Predicted effects of sequential mutations in a 65-residue minibinder against a Lentzea ricin B lectin domain-containing protein

The target is a ricin B lectin domain-containing protein from Lentzea, and the sequence used may be one domain of it: MFTKTMVAAAVVTTALSGAGLAAAQDREPGVGAQAVSGPFNLRIGFSPFRNLEAVRSTVDQAGGAIRQWNFDGTDEQEWLFFSDSTIRPVLNTKMCLDANPDDNRNGGQVYVWPCHGGAPQVWRPWNNQGLTLQNAATGRCLDANPDDSRNGGAIYQWDCHGGAPQQWTRVRRG
The binder is a minibinder of two helices joined by a short loop, and its starting sequence is: DELREELKELREEFREAHLEAIDELVDLFGKGLVDQEEFLEIKKEYKKAFKEAYKEAVKEVKENN

Here is the predicted structure of the unmutated complex.
Amino acid sequence: MFTKTMVAAAVVTTALSGAGLAAAQDREPGVGAQAVSGPFNLRIGFSPFRNLEAVRSTVDQAGGAIRQWNFDGTDEQEWLFFSDSTIRPVLNTKMCLDANPDDNRNGGQVYVWPCHGGAPQVWRPWNNQGLTLQNAATGRCLDANPDDSRNGGAIYQWDCHGGAPQQWTRVRRG
Amino acid sequence: DELREELKELREEFREAHLEAIDELVDLFGKGLVDQEEFLEIKKEYKKAFKEAYKEAVKEVKENN
Repeated sequence: MFTKTMVAAAVVTTALSGAGLAAAQDREPGVGAQAVSGPFNLRIGFSPFRNLEAVRSTVDQAGGAIRQWNFDGTDEQEWLFFSDSTIRPVLNTKMCLDANPDDNRNGGQVYVWPCHGGAPQVWRPWNNQGLTLQNAATGRCLDANPDDSRNGGAIYQWDCHGGAPQQWTRVRRG
Repeated sequence: DELREELKELREEFREAHLEAIDELVDLFGKGLVDQEEFLEIKKEYKKAFKEAYKEAVKEVKENN
């Protein structure tokens, strides 16, 4: 019989040895914003329940693309929540989910942008209880365009209403 | 039916172990003890290693049934 503890210990030891991490663990702890939860898929609240995805080919670029995409188990669909209320792609945690404040309208652009600590990159639960994520700069919410329900379909900012296009379930994948 | 339940329980145990390892990795990353490249590489190695360990455990359960 395998127990969670026995499995974890054996696998972690093997993986850490293969990665050479033992030498790196002599580092001093860092300062600044820290990952506090995740990684998660951010699953859209309407059928067929696609995920928020950072496009790998552009994720390192200011204005890097995001989209809705069917679950595929890739790192492109995994997000970390940081202590500074930013949401960051696992692919590059120097990038932040960002609502373009100069495109402040329904359907306005959302992308990944180098993290700078500003309000366009701060996301908080709308009404403090929902799955709806409100941007601190624009007051709009993260929204998956339900009229563009396809792989590659649009993600944008929209007036907060808490409906299915603005419900983002945090799903852990193991 | 007993095999199905045993395999479901095994999958859950491996999933929980994998998520605990990821939680520890995220803690190290958040503290700056692991950089971005190391974080992604270890995360990838965990996925590979847990998948392989799970496959072997499933094989063992099926052989004992």

The site combines a greasy helical stretch near the start of the target (Val7, Ala8, Val11, Val12, Ala15) with strands and loops that carry charge. Lys4, Arg27 and Arg172 are basic; Asp75 and Glu78 form an acidic patch. In the starting model, binder Phe14 and Phe50 lie against the greasy helix. Binder Glu16 and Glu20 pair with target Lys4, Asp23 with Arg172, Glu38 with Arg27, and Lys43 with Asp75 and Glu78. Binder Gln36 hydrogen-bonds around Val90 and Thr93. All structures and binding effects described here are computed, not measured, and may be wrong. Each candidate is compared with the best design so far.

1. The first candidate carries four mutations: glutamate 13 to aspartate, leucine 40 to glycine, phenylalanine 50 to isoleucine and alanine 57 to methionine. Together they are expected to hurt binding, so the starting design stays the best so far. Before the change, Leu40 on helix 2 covers target Val90 and Leu91, and Phe50 covers Val7, Ala8 and Val11. Glycine has no side chain to cover anything, which may contribute, but the complex is no longer placed reliably and the four effects cannot be separated.

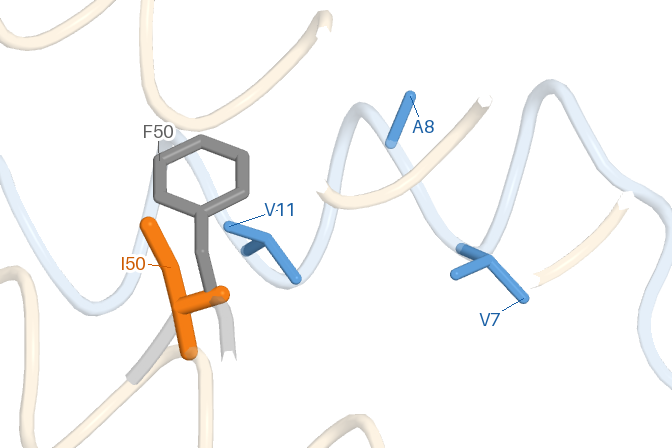
Phenylalanine 50 to isoleucine, with the old side chain in gray, the new one in orange and target Val7, Ala8 and Val11 in blue. In every panel, a dashed line is a polar contact in that particular model; some don't hold up in repeat predictions, and the text doesn't count them.

2. The next candidate has a single mutation, leucine 33 to phenylalanine. It is predicted to bind about as well as the best design so far, which is kept. Residue 33 sits in the loop between the helices, where leucine rests on target Arg27 and Pro29. Phenylalanine keeps both contacts, and the binder's backbone here gains a hydrogen bond to Arg27. One greasy side chain replaces another, which probably explains the small effect.

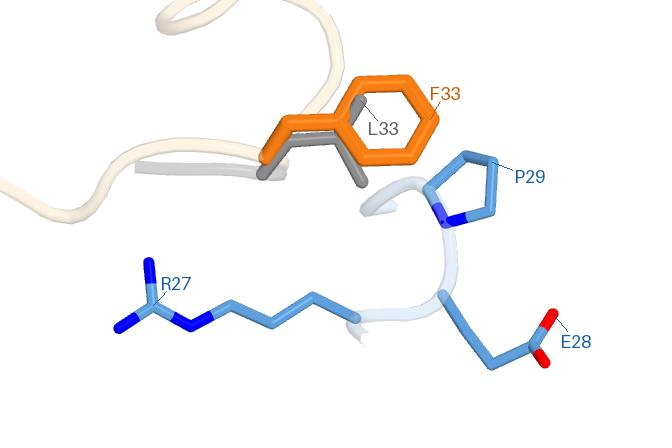
Leucine 33 to phenylalanine, beside target Arg27, Glu28 and Pro29.

3. Glycine 30 to alanine is the only mutation here. The predicted effect is positive, and this candidate becomes the best design so far. Residue 30 lies near the end of helix 1, where glycine makes only slight contact with target Gln34 and Ala35. Alanine's methyl group now rests on Val36, although binder Val26 loses its contact with Leu80. A likely reason is that alanine adds a little greasy surface and suits a helix better than glycine.

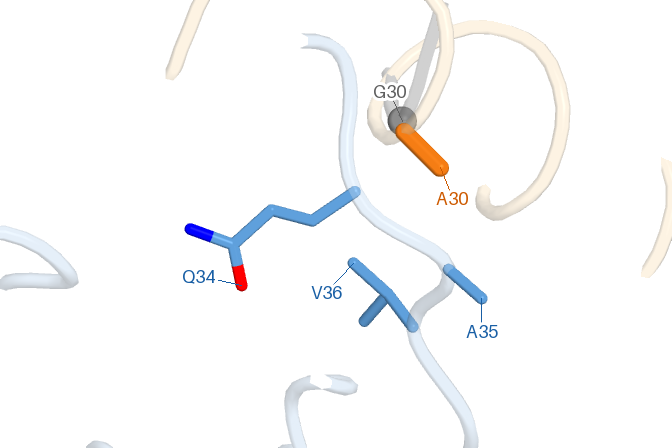
Glycine 30 to alanine, with target Gln34, Ala35 and Val36.

4. This candidate combines glutamine 36 to histidine with glutamate 60 to methionine. It is expected to be a weaker binder, and the best design so far is unchanged. Gln36, at the start of helix 2, hydrogen-bonds to both the backbone and the side chain of target Thr93. His36 still touches Thr93 but hydrogen-bonds to the backbone of Val90 instead. Residue 60 has no steady contact either way. The lost bonds to Thr93 may matter, though the pairing leaves this unproven.

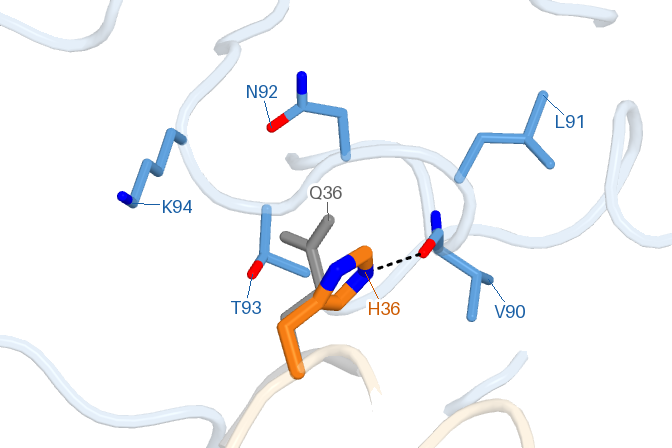
Glutamine 36 to histidine, near target Val90 and Thr93.

5. Leucine 19 to isoleucine is tested alone. In silico it performs on a par with the best design so far, which stays in place. Residue 19, on helix 1, lies against target Arg172 and Gly174; isoleucine keeps Arg172 and loses Gly174. The two side chains are equally greasy and nearly equal in size, which fits the lack of change.

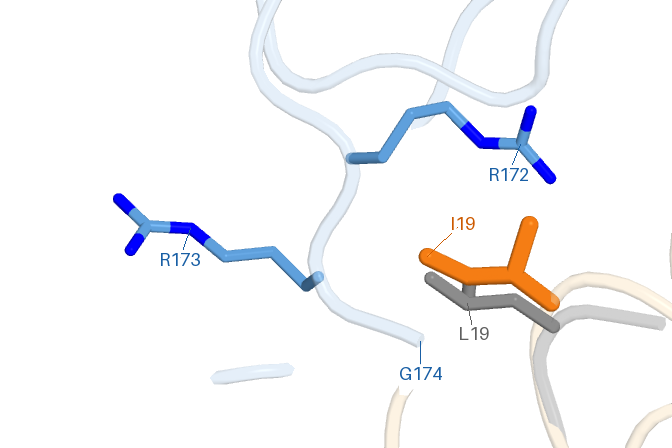
Leucine 19 to isoleucine, beside target Arg172 and Gly174.

6. Two helix 2 mutations come together: lysine 43 to asparagine and phenylalanine 50 to aspartate. They are predicted to diminish binding greatly, and the candidate is dropped. Lys43 forms salt bridges with target Asp75 and Glu78, whereas Asn43 keeps only a hydrogen bond to Glu78. Phe50 covers Val11, which Asp50 hardly reaches. Binder Lys47 picks up a salt bridge with Glu78. Losing a positive charge beside acids and placing a negative one beside valine are both plausible causes, and the pair does not separate them.

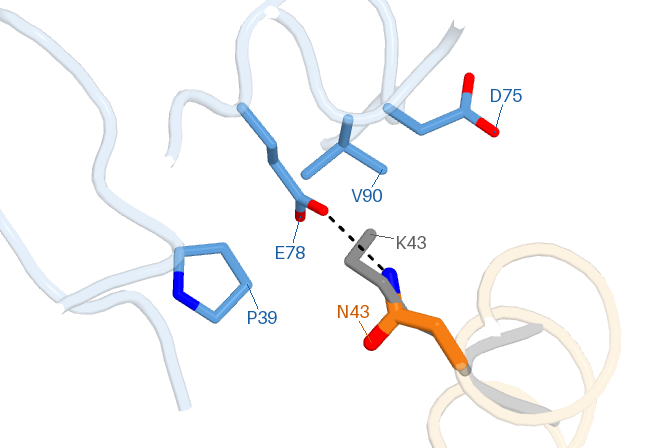
Lysine 43 to asparagine, with target Asp75 and Glu78.

7. Four mutations follow: glutamate 20 to phenylalanine, glutamine 36 to glutamate, lysine 43 to glutamate and glutamate 45 to aspartate. The candidate is expected to be a much weaker binder, and the best design so far remains. In that design Lys43 pairs with target Asp75 and Glu78, and Gln36 hydrogen-bonds to Thr93. Glutamate at 43 would set like charges against each other, a probable part of the harm. No dependable placement of this complex is available to test that.

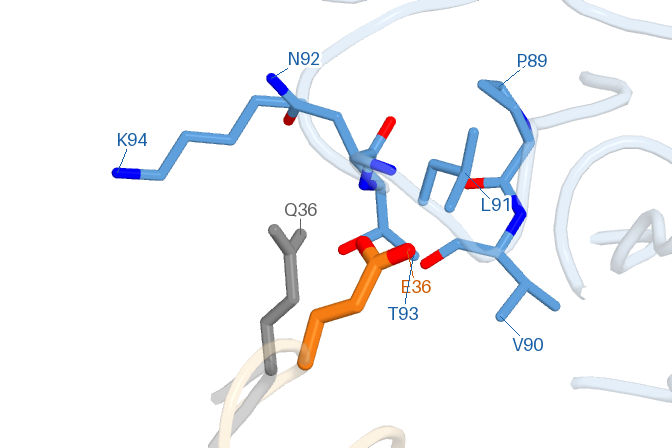
Glutamine 36 to glutamate, laid onto the earlier design's pose near target Val90 and Thr93.

8. This candidate carries alanine 17 to aspartate, histidine 18 to leucine, aspartate 23 to tyrosine and valine 61 to methionine. It strongly underperforms in silico and is not carried forward. On helix 1, Asp23 forms a salt bridge with target Arg172, His18 rests on Gly174, and Ala17 lies close to Lys4. Val61 has no steady contact. Tyrosine cannot replace the negative charge facing Arg172, which may contribute, but the new complex is not placed with confidence.

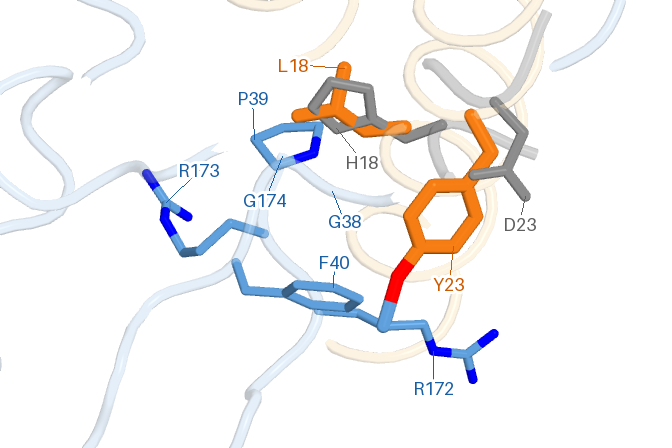
Aspartate 23 to tyrosine and histidine 18 to leucine, near target Arg172 and Gly174.

9. Lysine 43 to arginine is paired with phenylalanine 50 to methionine. The predicted effect is close to nil, so the best design so far stands. Arg43 keeps the salt bridges to target Asp75 and Glu78, touches Pro39 and hydrogen-bonds to the backbone of Gly174. Met50 moves from Val11 to Val12. The whole binder shifts, with contacts gained at one end of helix 1 and lost by Leu19 and Ile22. Both swaps preserve the character of the side chain, which may be why little changes.

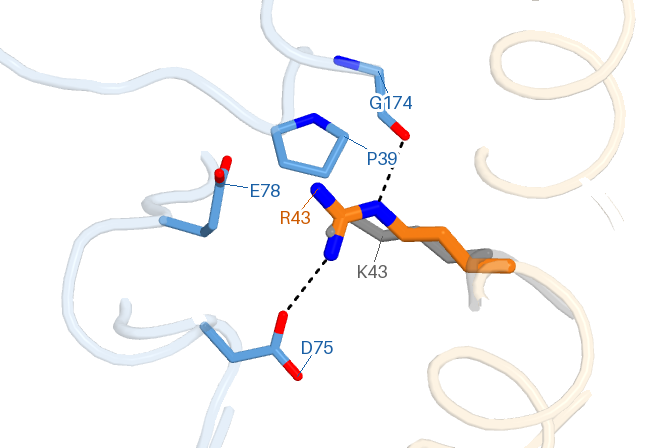
Lysine 43 to arginine, with target Pro39, Asp75, Glu78 and Gly174.

10. The mutations are leucine 33 to tryptophan and alanine 57 to isoleucine. Binding is predicted to drop sharply, and the candidate is set aside. Leu33 lies on target Arg27, Glu28 and Pro29, while Trp33 only grazes Ala24 and Arg27. Ile57, on helix 2, gains contacts with Phe2 and Val7. Tryptophan may be too bulky for the loop's place on the target, and the gains at 57 evidently do not make up for the loss.

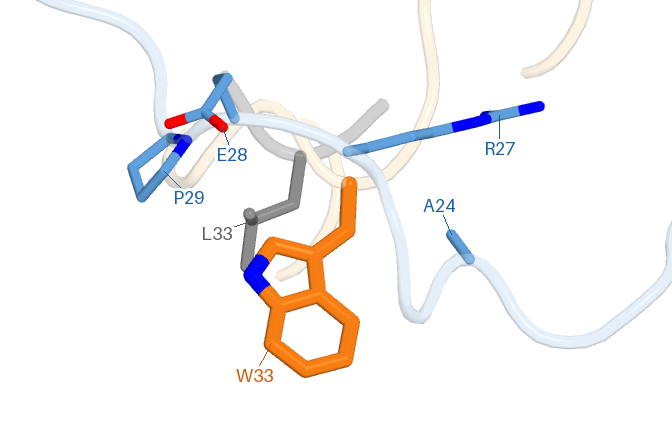
Leucine 33 to tryptophan, with target Ala24, Arg27, Glu28 and Pro29.

11. Isoleucine 22 to methionine and glutamate 45 to glutamine are made together. The pair is expected to help, and this candidate becomes the best design so far. On helix 1, Met22 rests on target Pro39 just as Ile22 did. On helix 2, Gln45 settles against Ala15, which Glu45 only brushed, and binder Ala49 gains Val11. Removing a charge beside alanine is a reasonable explanation, but the share of each mutation is unknown.

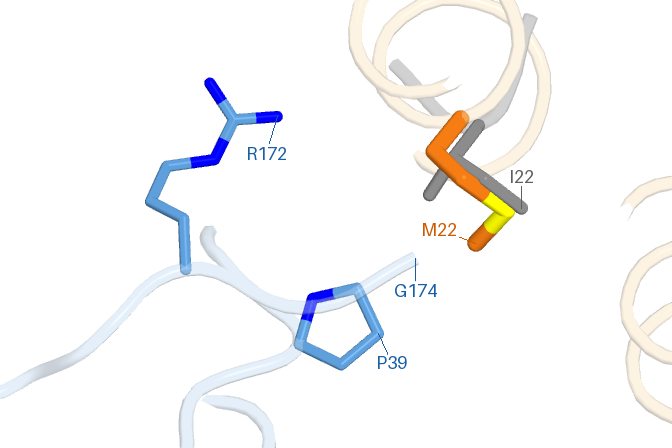
Isoleucine 22 to methionine, beside target Pro39, Arg172 and Gly174.

12. Leucine 33 to lysine is combined with lysine 43 to arginine. The candidate is expected to be a far weaker binder, and the best design so far is kept. Lys33 loses the firm contact with target Arg27 and Pro29 and the backbone hydrogen bond to Arg27. Arg43 keeps its salt bridges to Asp75 and Glu78 and adds a bond to the backbone of Gly174. Lysine's positive charge near Arg27 may be unwelcome, but the two effects are not separated.

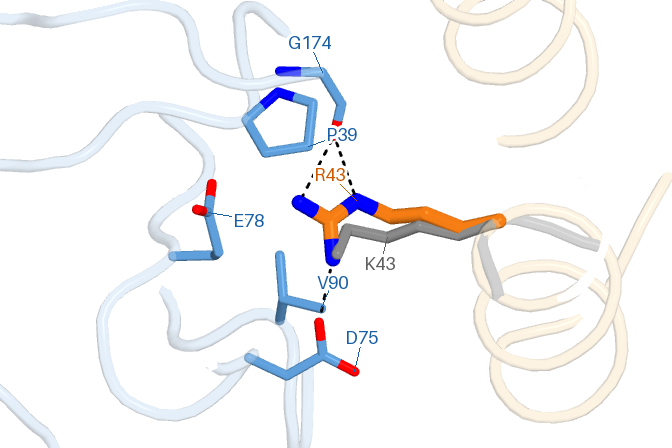
Lysine 43 to arginine, with target Asp75, Glu78, Val90 and Gly174.

13. Four mutations are made: glutamate 13 to aspartate, alanine 17 to tryptophan, leucine 19 to arginine and valine 34 to methionine. Together they are predicted to be strongly harmful, and the design is not adopted. Trp17 moves from target Lys4 to Thr5, Arg19 stays on Arg172, and Met34 reaches Ala24. Binder Ala49 loses Val11 and Phe50 loses Ala8. Arginine against Arg172 brings like charges together, and tryptophan is far larger than alanine; either could be at fault.

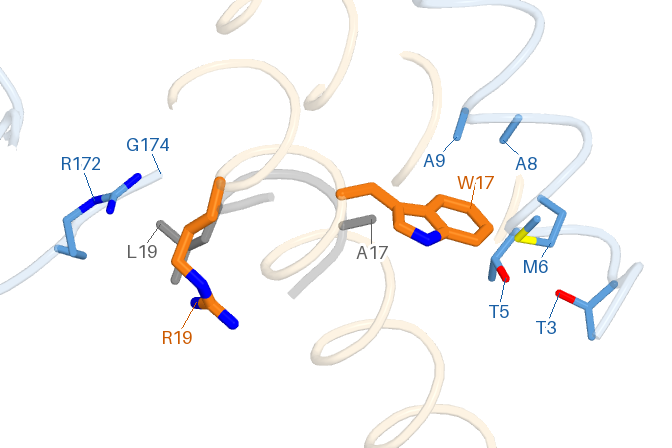
Alanine 17 to tryptophan and leucine 19 to arginine, near target Thr5, Ala8 and Arg172.

14. Here lysine 43 to arginine is joined by alanine 53 to methionine. This candidate falls well short of the best design so far in silico, and that design is retained. Arg43 again holds target Asp75 and Glu78, and Met53 on helix 2 newly covers Phe2, Val7 and Ala10. Binder Lys47 loses its hydrogen bond to the backbone of Gly73. The contacts mostly look richer, so they do not explain the result.

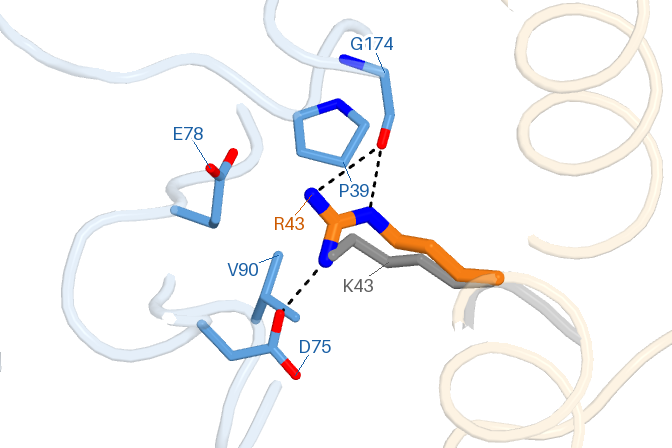
Lysine 43 to arginine, with target Pro39, Asp75, Glu78 and Gly174.

15. The mutations are glutamate 16 to glutamine, glutamate 20 to lysine, lysine 31 to isoleucine and leucine 33 to isoleucine. The predicted effect is negative, and nothing is carried forward. Glu16 and Glu20 both form salt bridges with target Lys4, and their replacements make no steady contact. Ile31 keeps its backbone hydrogen bond with Gly30, but Ile33 loses its hold on Arg27 and Pro29. Losing the negative charges facing Lys4 is a likely contributor, not a proven one.

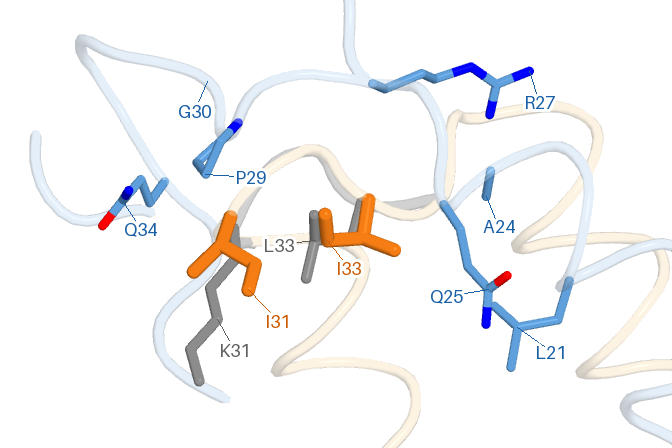
Leucine 33 to isoleucine and lysine 31 to isoleucine, near target Arg27, Pro29 and Gly30.

16. Glutamine 36 to leucine is tested by itself. It is predicted to weaken binding severely, and the best design so far is unchanged. Gln36 hydrogen-bonds to the backbone of target Val90 and Thr93 and to the Thr93 side chain. Leucine cannot make such bonds, which may matter, but the complex is not placed reliably enough to show what replaces them.

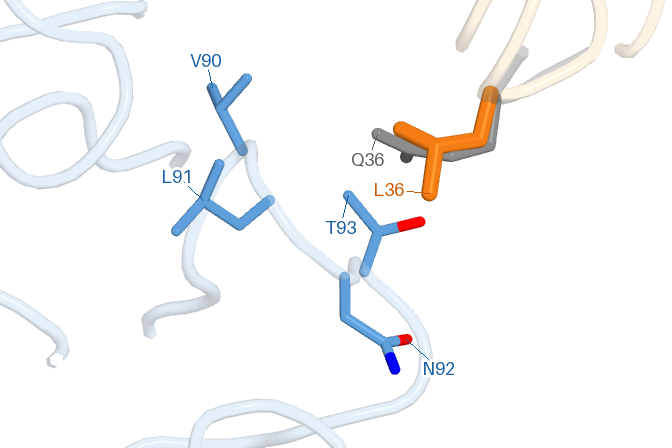
Glutamine 36 to leucine, near target Val90, Asn92 and Thr93.

17. Alanine 30 to glutamate comes with phenylalanine 39 to methionine. The candidate is expected to bind much more weakly and is rejected. Ala30 rests on target Val36, while Glu30 turns to Gln34. Phe39, on helix 2, covers Leu80, which Met39 hardly meets. Both changes thin out greasy contact, a plausible cause, though neither mutation is tested alone.

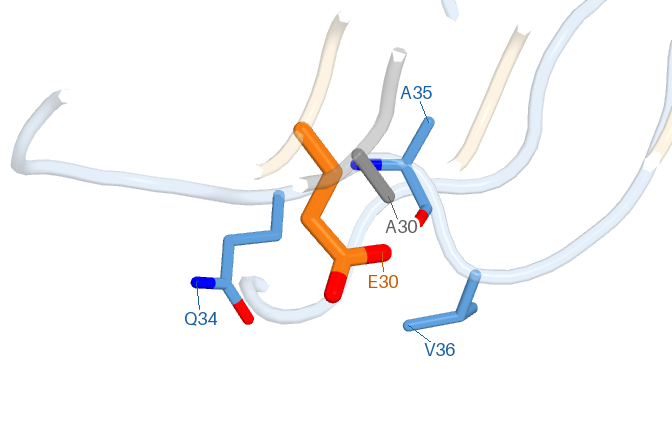
Alanine 30 to glutamate, with target Gln34, Ala35 and Val36.

18. The last candidate has four mutations: alanine 21 to lysine, leucine 33 to lysine, glutamine 36 to leucine and lysine 47 to arginine. It outperforms the best design so far in silico and takes its place. Lys21 rests on target Val12, Lys33 stays on Pro29, and Leu36 trades its hydrogen bonds for contact with Asn92 and Thr93. Arg47 forms salt bridges with Asp75 and Glu78, despite lying near the like-charged Arg173. Those new charge pairs may outweigh the lost bonds, but the contributions are not separated.

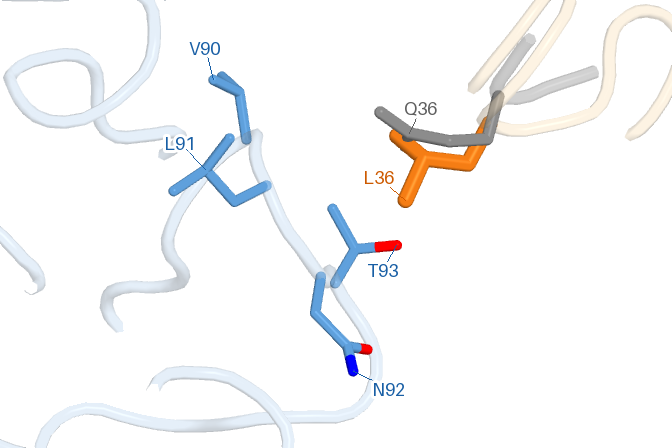
Glutamine 36 to leucine, with target Val90, Leu91, Asn92 and Thr93.

The best design overall is this last candidate, predicted to be a far stronger binder than the starting design: DELREELKELREEFREAHLEKMDELVDLFAKGKVDLEEFLEIKKQYRKAFKEAYKEAVKEVKENN

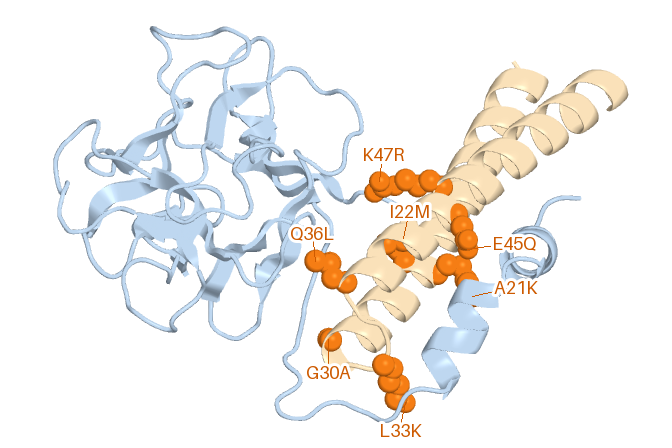
The whole final complex, with the target in pale blue, the binder in pale orange and the side chains that differ from the start as orange spheres.

What the predictions favor at this site is matched charge around a greasy core. Toward target Asp75 and Glu78 they favor positive side chains. Lysine serves at 43, where asparagine and glutamate appear only in much weaker candidates, and arginine keeps the salt bridges without a predicted gain. Arginine at 47 adds to this patch in the final design. Toward Lys4, Arg27 and Arg172, acids at 20, 38 and 23 look suitable; replacing those at 20 or 23 occurs only in losing combinations, and 38 is untested.

Against the target's helix, position 50 favors a large greasy residue. Phenylalanine is kept, methionine is tolerated alongside arginine 43, and aspartate appears in a strong loss. Position 30 favors alanine, the one gain shown by a single mutation. Position 17 is best left small, since aspartate and tryptophan both occur in heavy losses. Methionine at 22 and glutamine at 45 are favored as a pair.

Two positions depend on their surroundings. At 33, candidates that keep contact with Pro29 hold up and those that lose it do worse, whether the residue is greasy or charged. At 36, leucine is harmful alone yet present in the best design, so its value seems to rest on its partners. The main things to avoid are like charges facing each other, acids against the greasy helix, and the assumption that more contacts mean stronger predicted binding.